The starting design is a nanobody directed at ribonuclease VapC from Pseudomonadota.

Target: MRAADVFLDTNVVLYLLSADARKADVAETLIQRGGTVSVQVLNEAAAVARRKLQMPLAEIREWLAAVRACCAVVPLTVAEHDEALRLCERYALAFYDALIVAAALAAGAQVLYTEDLQPGLVIDGRLQVVNPFAVDN

Starting nanobody: EVQLVESGGGLVQPGGSLRLSCAASGFVFLLYRMSWVRQAPGKGLEWVSYISLSGLTINYADSVKGRFTISRDNSKNTLYLQMNSLRAEDTASYYCARHSRDGDALAVWGQGTLVTVSS

A model of the two together, with the target as the first chain:
Amino acid sequence: MRAADVFLDTNVVLYLLSADARKADVAETLIQRGGTVSVQVLNEAAAVARRKLQMPLAEIREWLAAVRACCAVVPLTVAEHDEALRLCERYALAFYDALIVAAALAAGAQVLYTEDLQPGLVIDGRLQVVNPFAVDN
Amino acid sequence: EVQLVESGGGLVQPGGSLRLSCAASGFVFLLYRMSWVRQAPGKGLEWVSYISLSGLTINYADSVKGRFTISRDNSKNTLYLQMNSLRAEDTASYYCARHSRDGDALAVWGQGTLVTVSS
Repeated sequence: MRAADVFLDTNVVLYLLSADARKADVAETLIQRGGTVSVQVLNEAAAVARRKLQMPLAEIREWLAAVRACCAVVPLTVAEHDEALRLCERYALAFYDALIVAAALAAGAQVLYTEDLQPGLVIDGRLQVVNPFAVDN
Repeated sequence: EVQLVESGGGLVQPGGSLRLSCAASGFVFLLYRMSWVRQAPGKGLEWVSYISLSGLTINYADSVKGRFTISRDNSKNTLYLQMNSLRAEDTASYYCARHSRDGDALAVWGQGTLVTVSS
């Protein structure tokens, strides 16, 4: 699986800062392999780090710059917004979940790593949703 | 496996210089804040220097300011400490330490490298 085939959701980026060693190690492995995030993933990660973790902005900037050194970053446009609305209707997704899926589709990803969606869901027959933090053997 | 391996210690005369290196492996080095910590014989641990992920923020203990320089090369997964104008009181085991993901705790340590400053 090439890095261009993988899209990482916000919770993957946030688990880099987690005290849960298992999930943090998984997140670090995914980031090290590389992949794609959207600007919205970076924005959400920054907002959560500031609000819930009370990180100084200088530290958030350095942290997300490190994520950007490991991953490709794609913008969101009106096309992804419109696609998110379609995905909400077709798959009954919450809007921000649909927006992440839309960004992954636009990036040409084959796998979306996230904790928040139904594991095993396949969007439009081409994007597989995978929970990399699930506990199984 | 997570490892930090220090090198570059040795015997040096007062006023001399040494450059310590710390090779990191088993983790994504550029995602971690790093520090140098030292322990003089029979003494407690003394924090020496801190460096942020990209090196934008650097701090030193007052006892080493102006004489020691911390740096990192994220492409080589290596932390450095350039020690100039060494004094007898700098004699210690020097440890490379990785901060915890979420803050200030020094969660992972190397084995240390001994620096002896003596005539």

The nanobody lies across an acidic, largely helical surface. Its CDR1 meets the target's Glu28, Glu59 and Ala66, CDR2 gathers around Glu62, and CDR3 reaches Asp25 and Glu28. Numbering is sequential along each chain, and edited residues always belong to the nanobody. Every structure and binding outcome here is a computational prediction, not a measurement.

## Mutant 1

Lysine goes in place of Val28, histidine in place of Arg101 and tryptophan in place of Asp102. Val28 packs against the target's Glu28 and Gln32, Arg101 forms salt bridges with Asp25 and Glu28, and Asp102 grazes Leu17 and Ala19. The mutant is predicted to weaken binding. No reliable pose emerges, so the cause is unresolved.

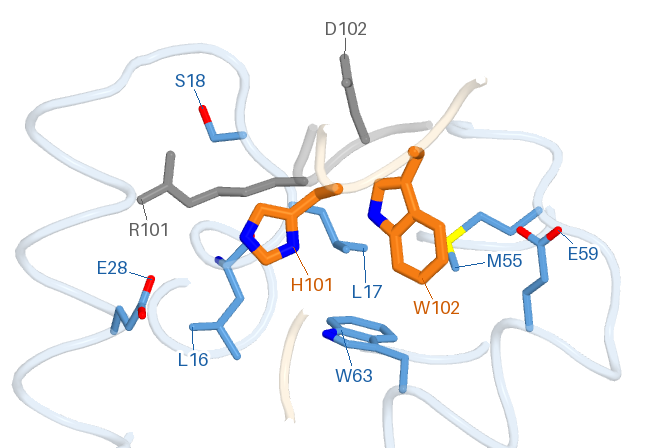
His101 and Trp102 overlaid on the earlier pose near target Leu17 and Glu28, with old side chains gray, new ones orange and target residues blue. Here and below, any dashes link polar atoms that lie close in one sampled model; a bond that most other predictions lack is treated as absent in the text.

## Mutant 2

This mutant has tyrosine in place of Leu31, which rests on target Ala66, and lysine in place of Ser54, which hydrogen-bonds to Glu62. Together they are predicted to weaken binding. The pose is uncertain; either larger side chain might crowd the helix.

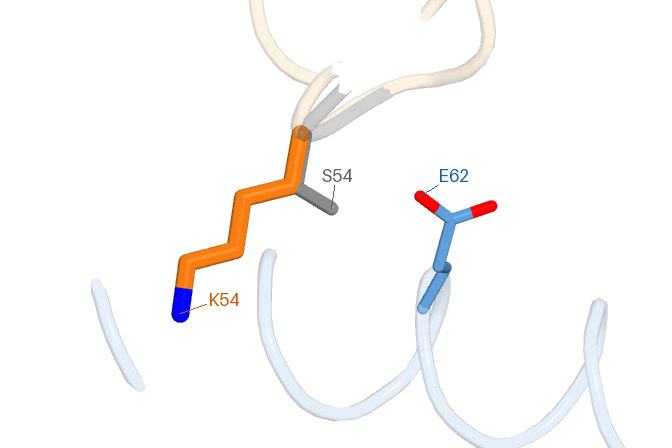
Lysine in place of Ser54, overlaid on the earlier pose beside target Glu62.

## Mutant 3

The edits are lysine in place of Tyr32, glycine in place of Arg33 and leucine in place of Asp102. Tyr32 hydrogen-bonds to target Glu28, Arg33 pairs with Glu59, and Asp102 makes little contact. The combination is predicted to weaken binding. Its placement is unreliable, though removing two partners of target glutamates could explain the loss.

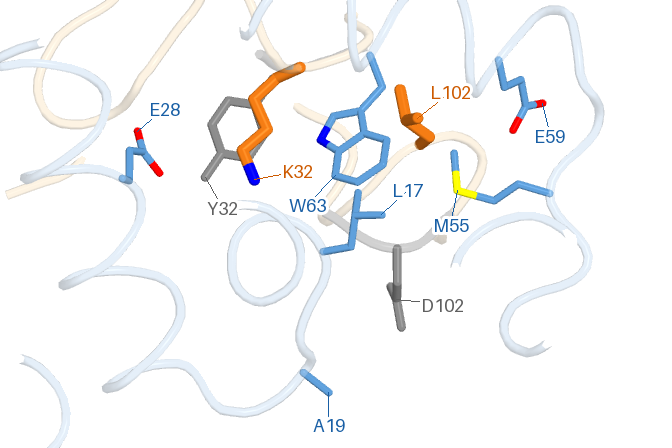
Leu102 and Lys32 overlaid on the earlier pose near target Leu17 and Glu28.

## Mutant 4

The sole edit is arginine in place of Tyr32, the CDR1 residue that packs against and hydrogen-bonds to target Glu28. It is predicted to weaken binding and yields no dependable pose. Opposite charge apparently cannot substitute for the ring and its hydroxyl.

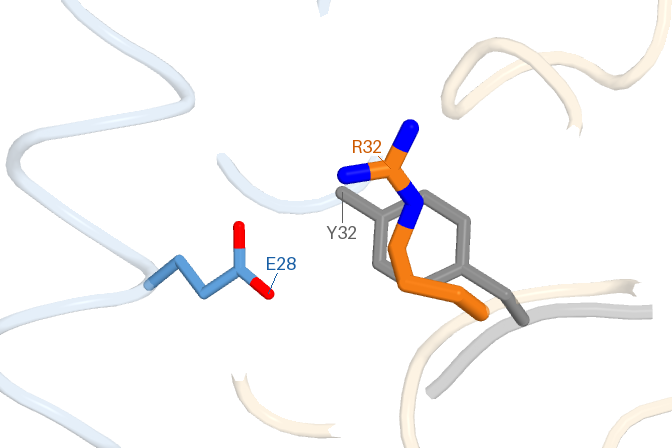
Arginine in place of Tyr32, with target Glu28.

## Mutant 5

Glycine goes in place of Val28, which contacts the target's Glu28 and Gln32. This is predicted to weaken binding. The model settles on no clear pose, but glycine offers no side chain for packing and may loosen CDR1.

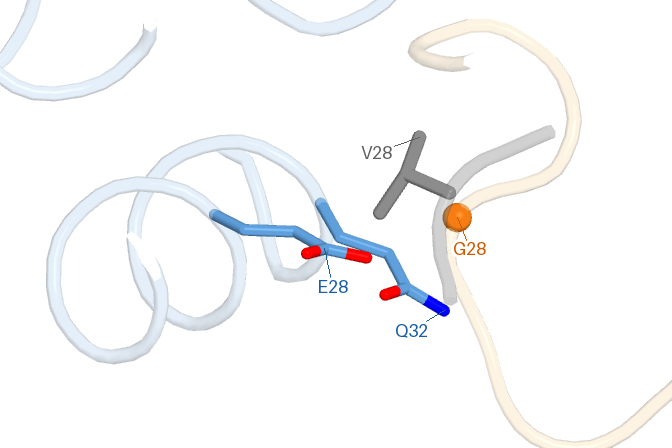
Glycine in place of Val28, with target Glu28 and Gln32.

## Mutant 6

This mutant has leucine in place of Phe27, glutamate in place of Arg33 and isoleucine in place of Leu56. The original residues respectively brush target Glu28, pair with Glu59 and pack against Glu62. The set is predicted to weaken binding. With the pose uncertain, repulsion between the new glutamate and Glu59 is only a suspicion.

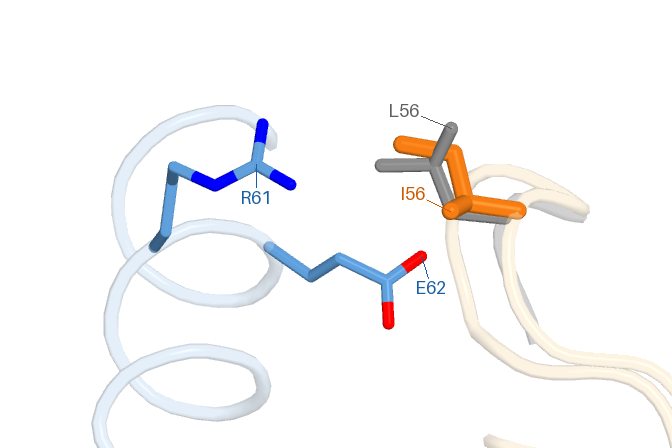
Isoleucine in place of Leu56, overlaid on the earlier pose beside target Arg61 and Glu62.

## Mutant 7

Isoleucine goes in place of Leu30, alanine in place of Ser54 and asparagine in place of Asp102. Leu30 touches target Ala66 and Cys70, Ser54 hydrogen-bonds to Glu62, and Asp102 skims Leu17 and Ala19. The mutant is predicted to strengthen binding and becomes the current lead.

Ile30 touches only Ala66, which the nanobody's Leu31 releases. Ala54 packs against Glu62 and keeps the backbone hydrogen bond, while Asn102 bonds to the backbone of Leu17. Shedding a negative charge near an acidic surface may help, though no edit is isolated.

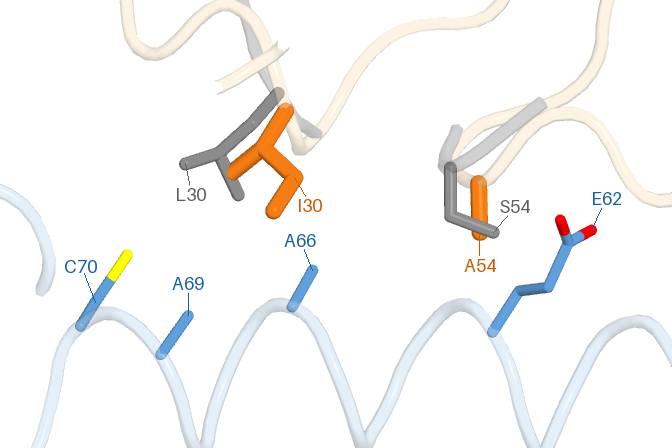
Ile30 and Ala54 with target Glu62, Ala66 and Cys70.

## Mutant 8

Next comes leucine in place of Ser52, a CDR2 residue hydrogen-bonded to target Glu62. The edit is predicted to strengthen binding and joins the current lead.

Leu52 packs against Glu62, and the interface shifts. The nanobody's Leu53 gains a backbone bond to Glu62, Leu31 reaches Glu28 and Arg33 bridges to Glu59, while Val28 and Asn102 lose hydrogen bonds. Covering the glutamate's nonpolar stem probably seats CDR2 better.

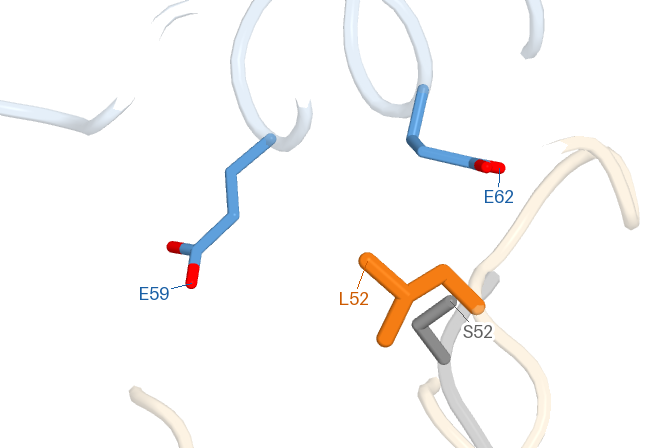
Leucine in place of Ser52, with target Glu59 and Glu62.

## Mutant 9

Glutamine goes in place of Leu53, which contacts target Glu62 and Ala66, and asparagine in place of Arg101, which touches Ala24 and bridges to Asp25 and Glu28. The pair is predicted to strengthen binding, and both edits enter the current lead.

Gln53 preserves the leucine's contacts. Asn101 trades the salt bridges for hydrogen bonds to the backbone of target Leu16 and Ser18. The nanobody's Val28 regains its bond to Glu28, and Leu31 returns to Ala66. A short amide may fit here more precisely than a flexible arginine, although Gln53 could also contribute.

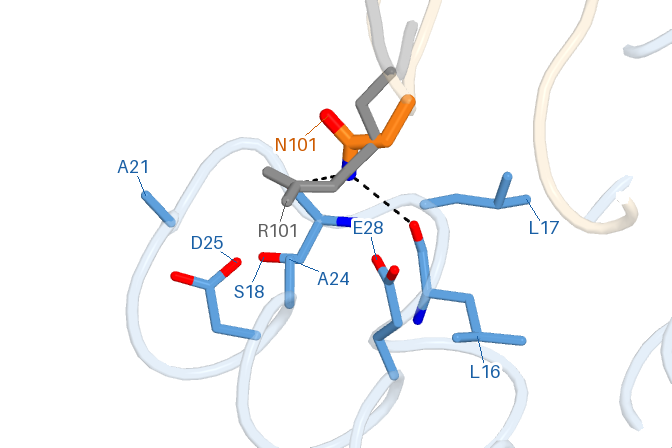
Asparagine in place of Arg101, with target Leu16, Ser18, Asp25 and Glu28.

## Mutant 10

The edits are glycine in place of both Val28 and Ser100, and arginine in place of Asn101. Val28 packs against target Glu28 and Gln32, Ser100 has no steady partner, and Asn101 holds the Leu16 and Ser18 backbone. The result is predicted to weaken binding. Gly28 keeps only its backbone bond, and Arg101 restores the salt bridges, which seemingly cannot offset the lost packing and hydrogen bonds.

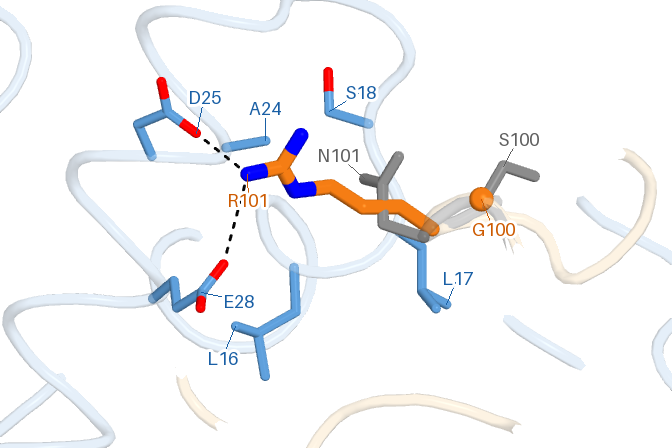
Arg101 and Gly100 with target Leu16, Ser18, Asp25 and Glu28.

## Mutant 11

Methionine goes in place of Phe27, alanine in place of Leu56 and arginine in place of Asn101. Phe27 grazes target Glu28, Leu56 now covers Arg61 and Glu62, and Asn101 bonds to Leu16 and Ser18. These edits are predicted to weaken binding. Met27 remains peripheral, Ala56 retains only a backbone bond, and Arg101 returns to Asp25 and Glu28. The nanobody's Leu31 also leaves Ala66, so reduced packing may contribute.

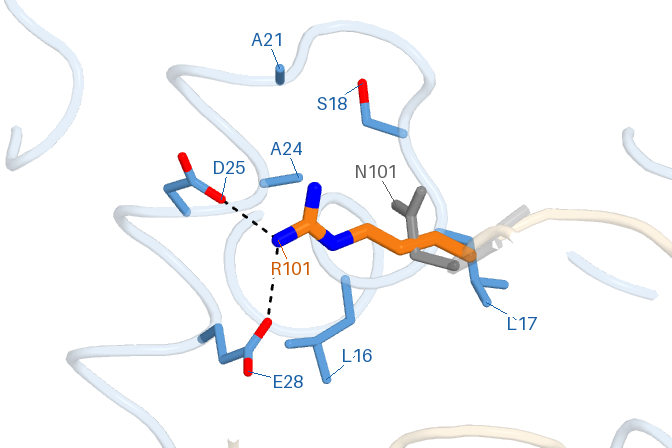
Arginine in place of Asn101, with target Leu16, Ser18, Asp25 and Glu28.

## Mutant 12

This mutant has leucine in place of Tyr32, a partner of target Glu28, and alanine in place of Leu56, which lies against Arg61 and Glu62. It is predicted to weaken binding. Leu32 scarcely reaches Glu28 and Ala56 stops packing, probably loosening both patches. The nanobody's Val28 loses its hydrogen bond, and Asn101 exchanges Ser18 for Glu28.

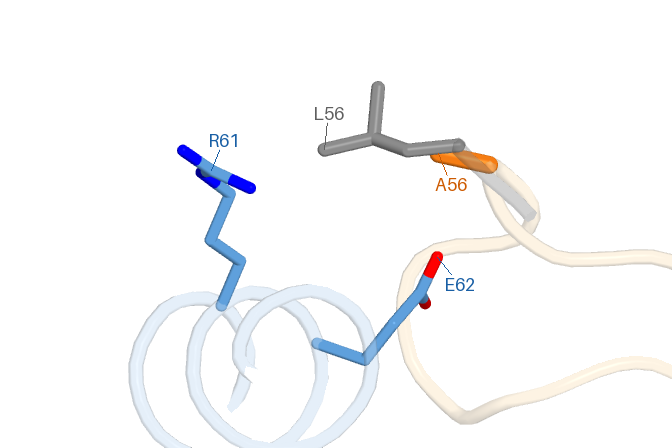
Alanine in place of Leu56, with target Arg61 and Glu62.

## Mutant 13

Methionine in place of Phe27 is tested alone, where the ring only brushes target Glu28. The edit is predicted to weaken binding. Met27 is equally marginal, and the nanobody's Asn101 adds contact with Leu17, so the contacts do not explain the loss. The ring may support CDR1's shape.

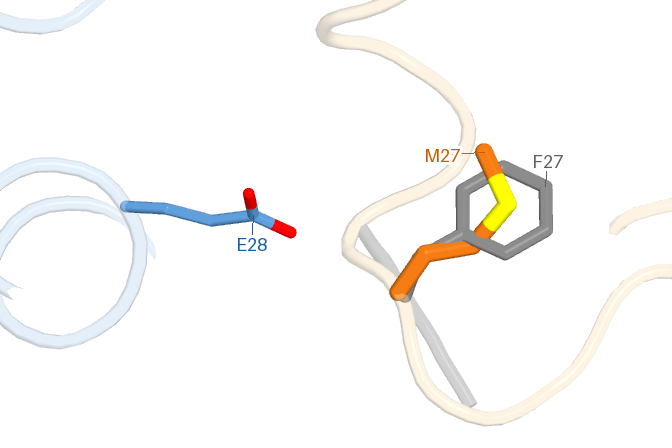
Methionine in place of Phe27, with target Glu28.

## Mutant 14

Glycine goes in place of Val28, leucine in place of Tyr32 and arginine in place of Asn101. The first two originals flank target Glu28, while Asn101 holds Leu16 and Ser18. The trio is predicted to weaken binding. Arg101 bridges to Asp25 and Glu28, but Gly28 and Leu32 provide little packing, suggesting that charge cannot replace close fit.

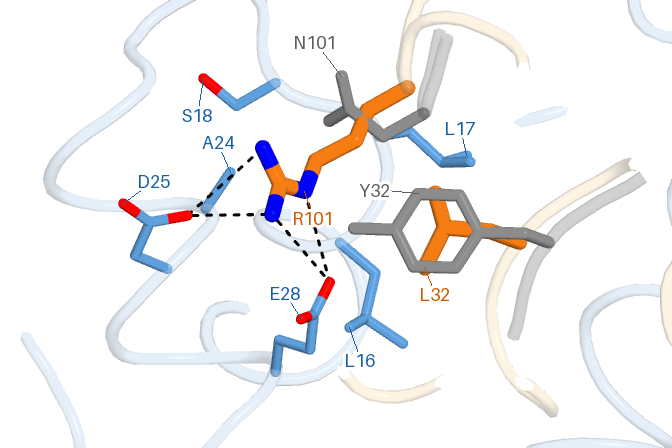
Arg101 and Leu32 with target Leu16, Ser18, Asp25 and Glu28.

## Mutant 15

The edits are leucine in place of Tyr32, alanine in place of Leu56 and arginine in place of Asn101, whose partners are target Glu28, Arg61 with Glu62, and Leu16 with Ser18. They are predicted to weaken binding sharply. Arg101 forms its salt bridges and touches Leu17 and Ala24, but Leu32 and Ala56 lose packing and Val28 its hydrogen bond. Only Arg101 distinguishes this from the milder mutant 12, which argues for asparagine there.

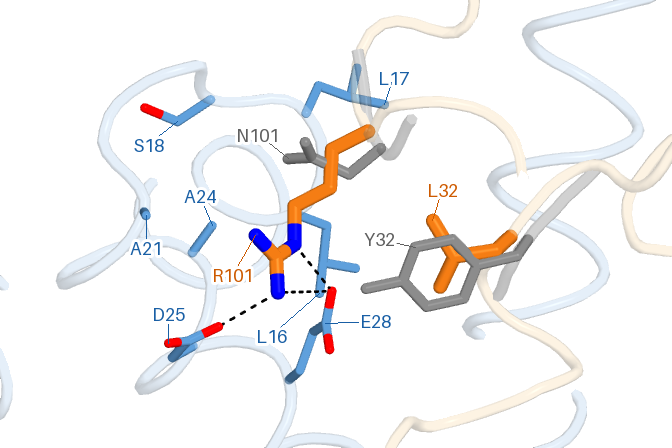
Arg101 and Leu32 with target Leu17, Ala24, Asp25 and Glu28.

## Mutant 16

Glycine goes in place of Val28 and leucine in place of Tyr32, both at target Glu28, with alanine in place of Leu56 at Arg61 and Glu62. This is predicted to weaken binding greatly. All three positions lose packing. The nanobody's Leu31 and Asn101 find new contacts, but Ile30 leaves Ala66 and Asn101 releases Ser18. Comparison with mutant 12 again suggests that the valine matters.

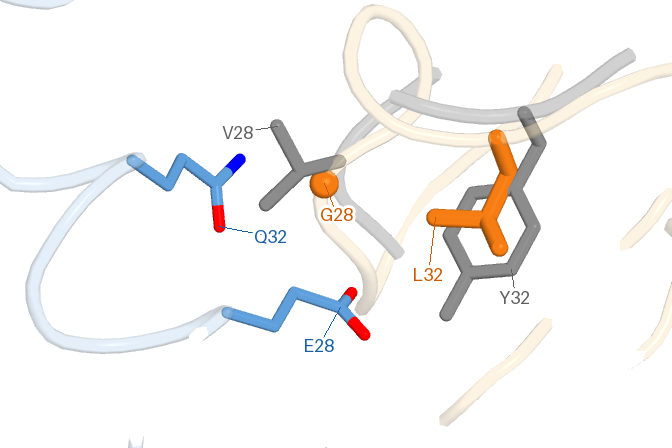
Gly28 and Leu32 with target Glu28 and Gln32.

## Mutant 17

This mutant has methionine in place of Phe27, phenylalanine in place of Leu52 and lysine in place of Gly55. Phe27 grazes target Glu28, Leu52 packs against Glu59 and Glu62, and Gly55's backbone bonds to Glu62. The edits are predicted to weaken binding substantially. Those contacts persist, and only Asn101's bond to target Ser18 disappears, leaving the large drop mostly unexplained. Added bulk might strain CDR2.

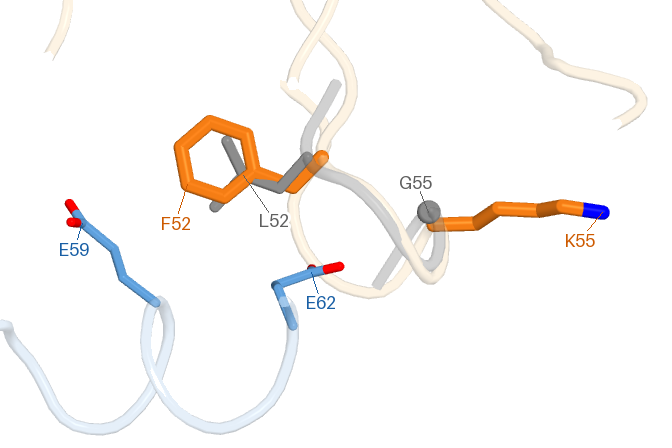
Phe52 and Lys55 with target Glu59 and Glu62.

## Mutant 18

Asparagine goes in place of both Gln53 and Leu56, and histidine in place of Ala54. All three originals make backbone hydrogen bonds to target Glu62. The mutant is predicted to weaken binding severely. No trustworthy pose remains, perhaps because the loop no longer fits around that glutamate.

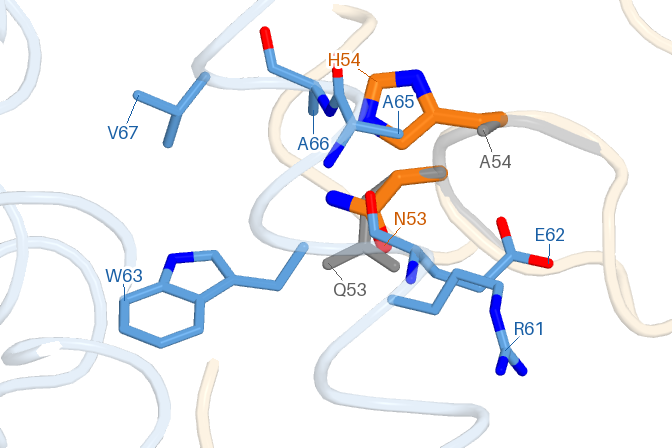
His54 and Asn53 overlaid on the earlier pose near target Glu62 and Ala66.

## What the target wants

The best design is mutant 9, carrying Ile30, Leu52, Gln53, Ala54, Asn101 and Asn102. Its interface is confidently modelled, and it is predicted to bind far better than the start.

Final nanobody: EVQLVESGGGLVQPGGSLRLSCAASGFVFILYRMSWVRQAPGKGLEWVSYILQAGLTINYADSVKGRFTISRDNSKNTLYLQMNSLRAEDTASYYCARHSNNGDALAVWGQGTLVTVSS

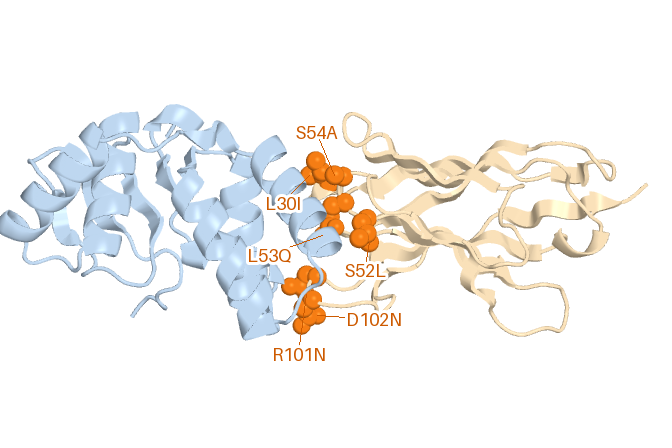
The final complex, with the target pale blue, the nanobody pale orange and side chains differing from the start as orange spheres.

The predictions favor a CDR2 that cups target Glu62 with backbone hydrogen bonds from positions 53 to 57, helped by Thr57's side chain. Leucines at 52 and 56 supply packing, with small residues at 54 and 55.

In CDR1, they favor Val28 and Tyr32 against target Glu28, aliphatic residues at 30 and 31 against Ala66, Arg33 opposite Glu59, and phenylalanine retained at 27. In CDR3, they favor a short amide at 101 that reaches the backbone of target Leu16 and Ser18, alongside a neutral residue at 102.

They disfavor stripping CDR1's packing, enlarging CDR2's small residues and adding positive charge merely because the surface is acidic, though many of these preferences rest on edits tested together.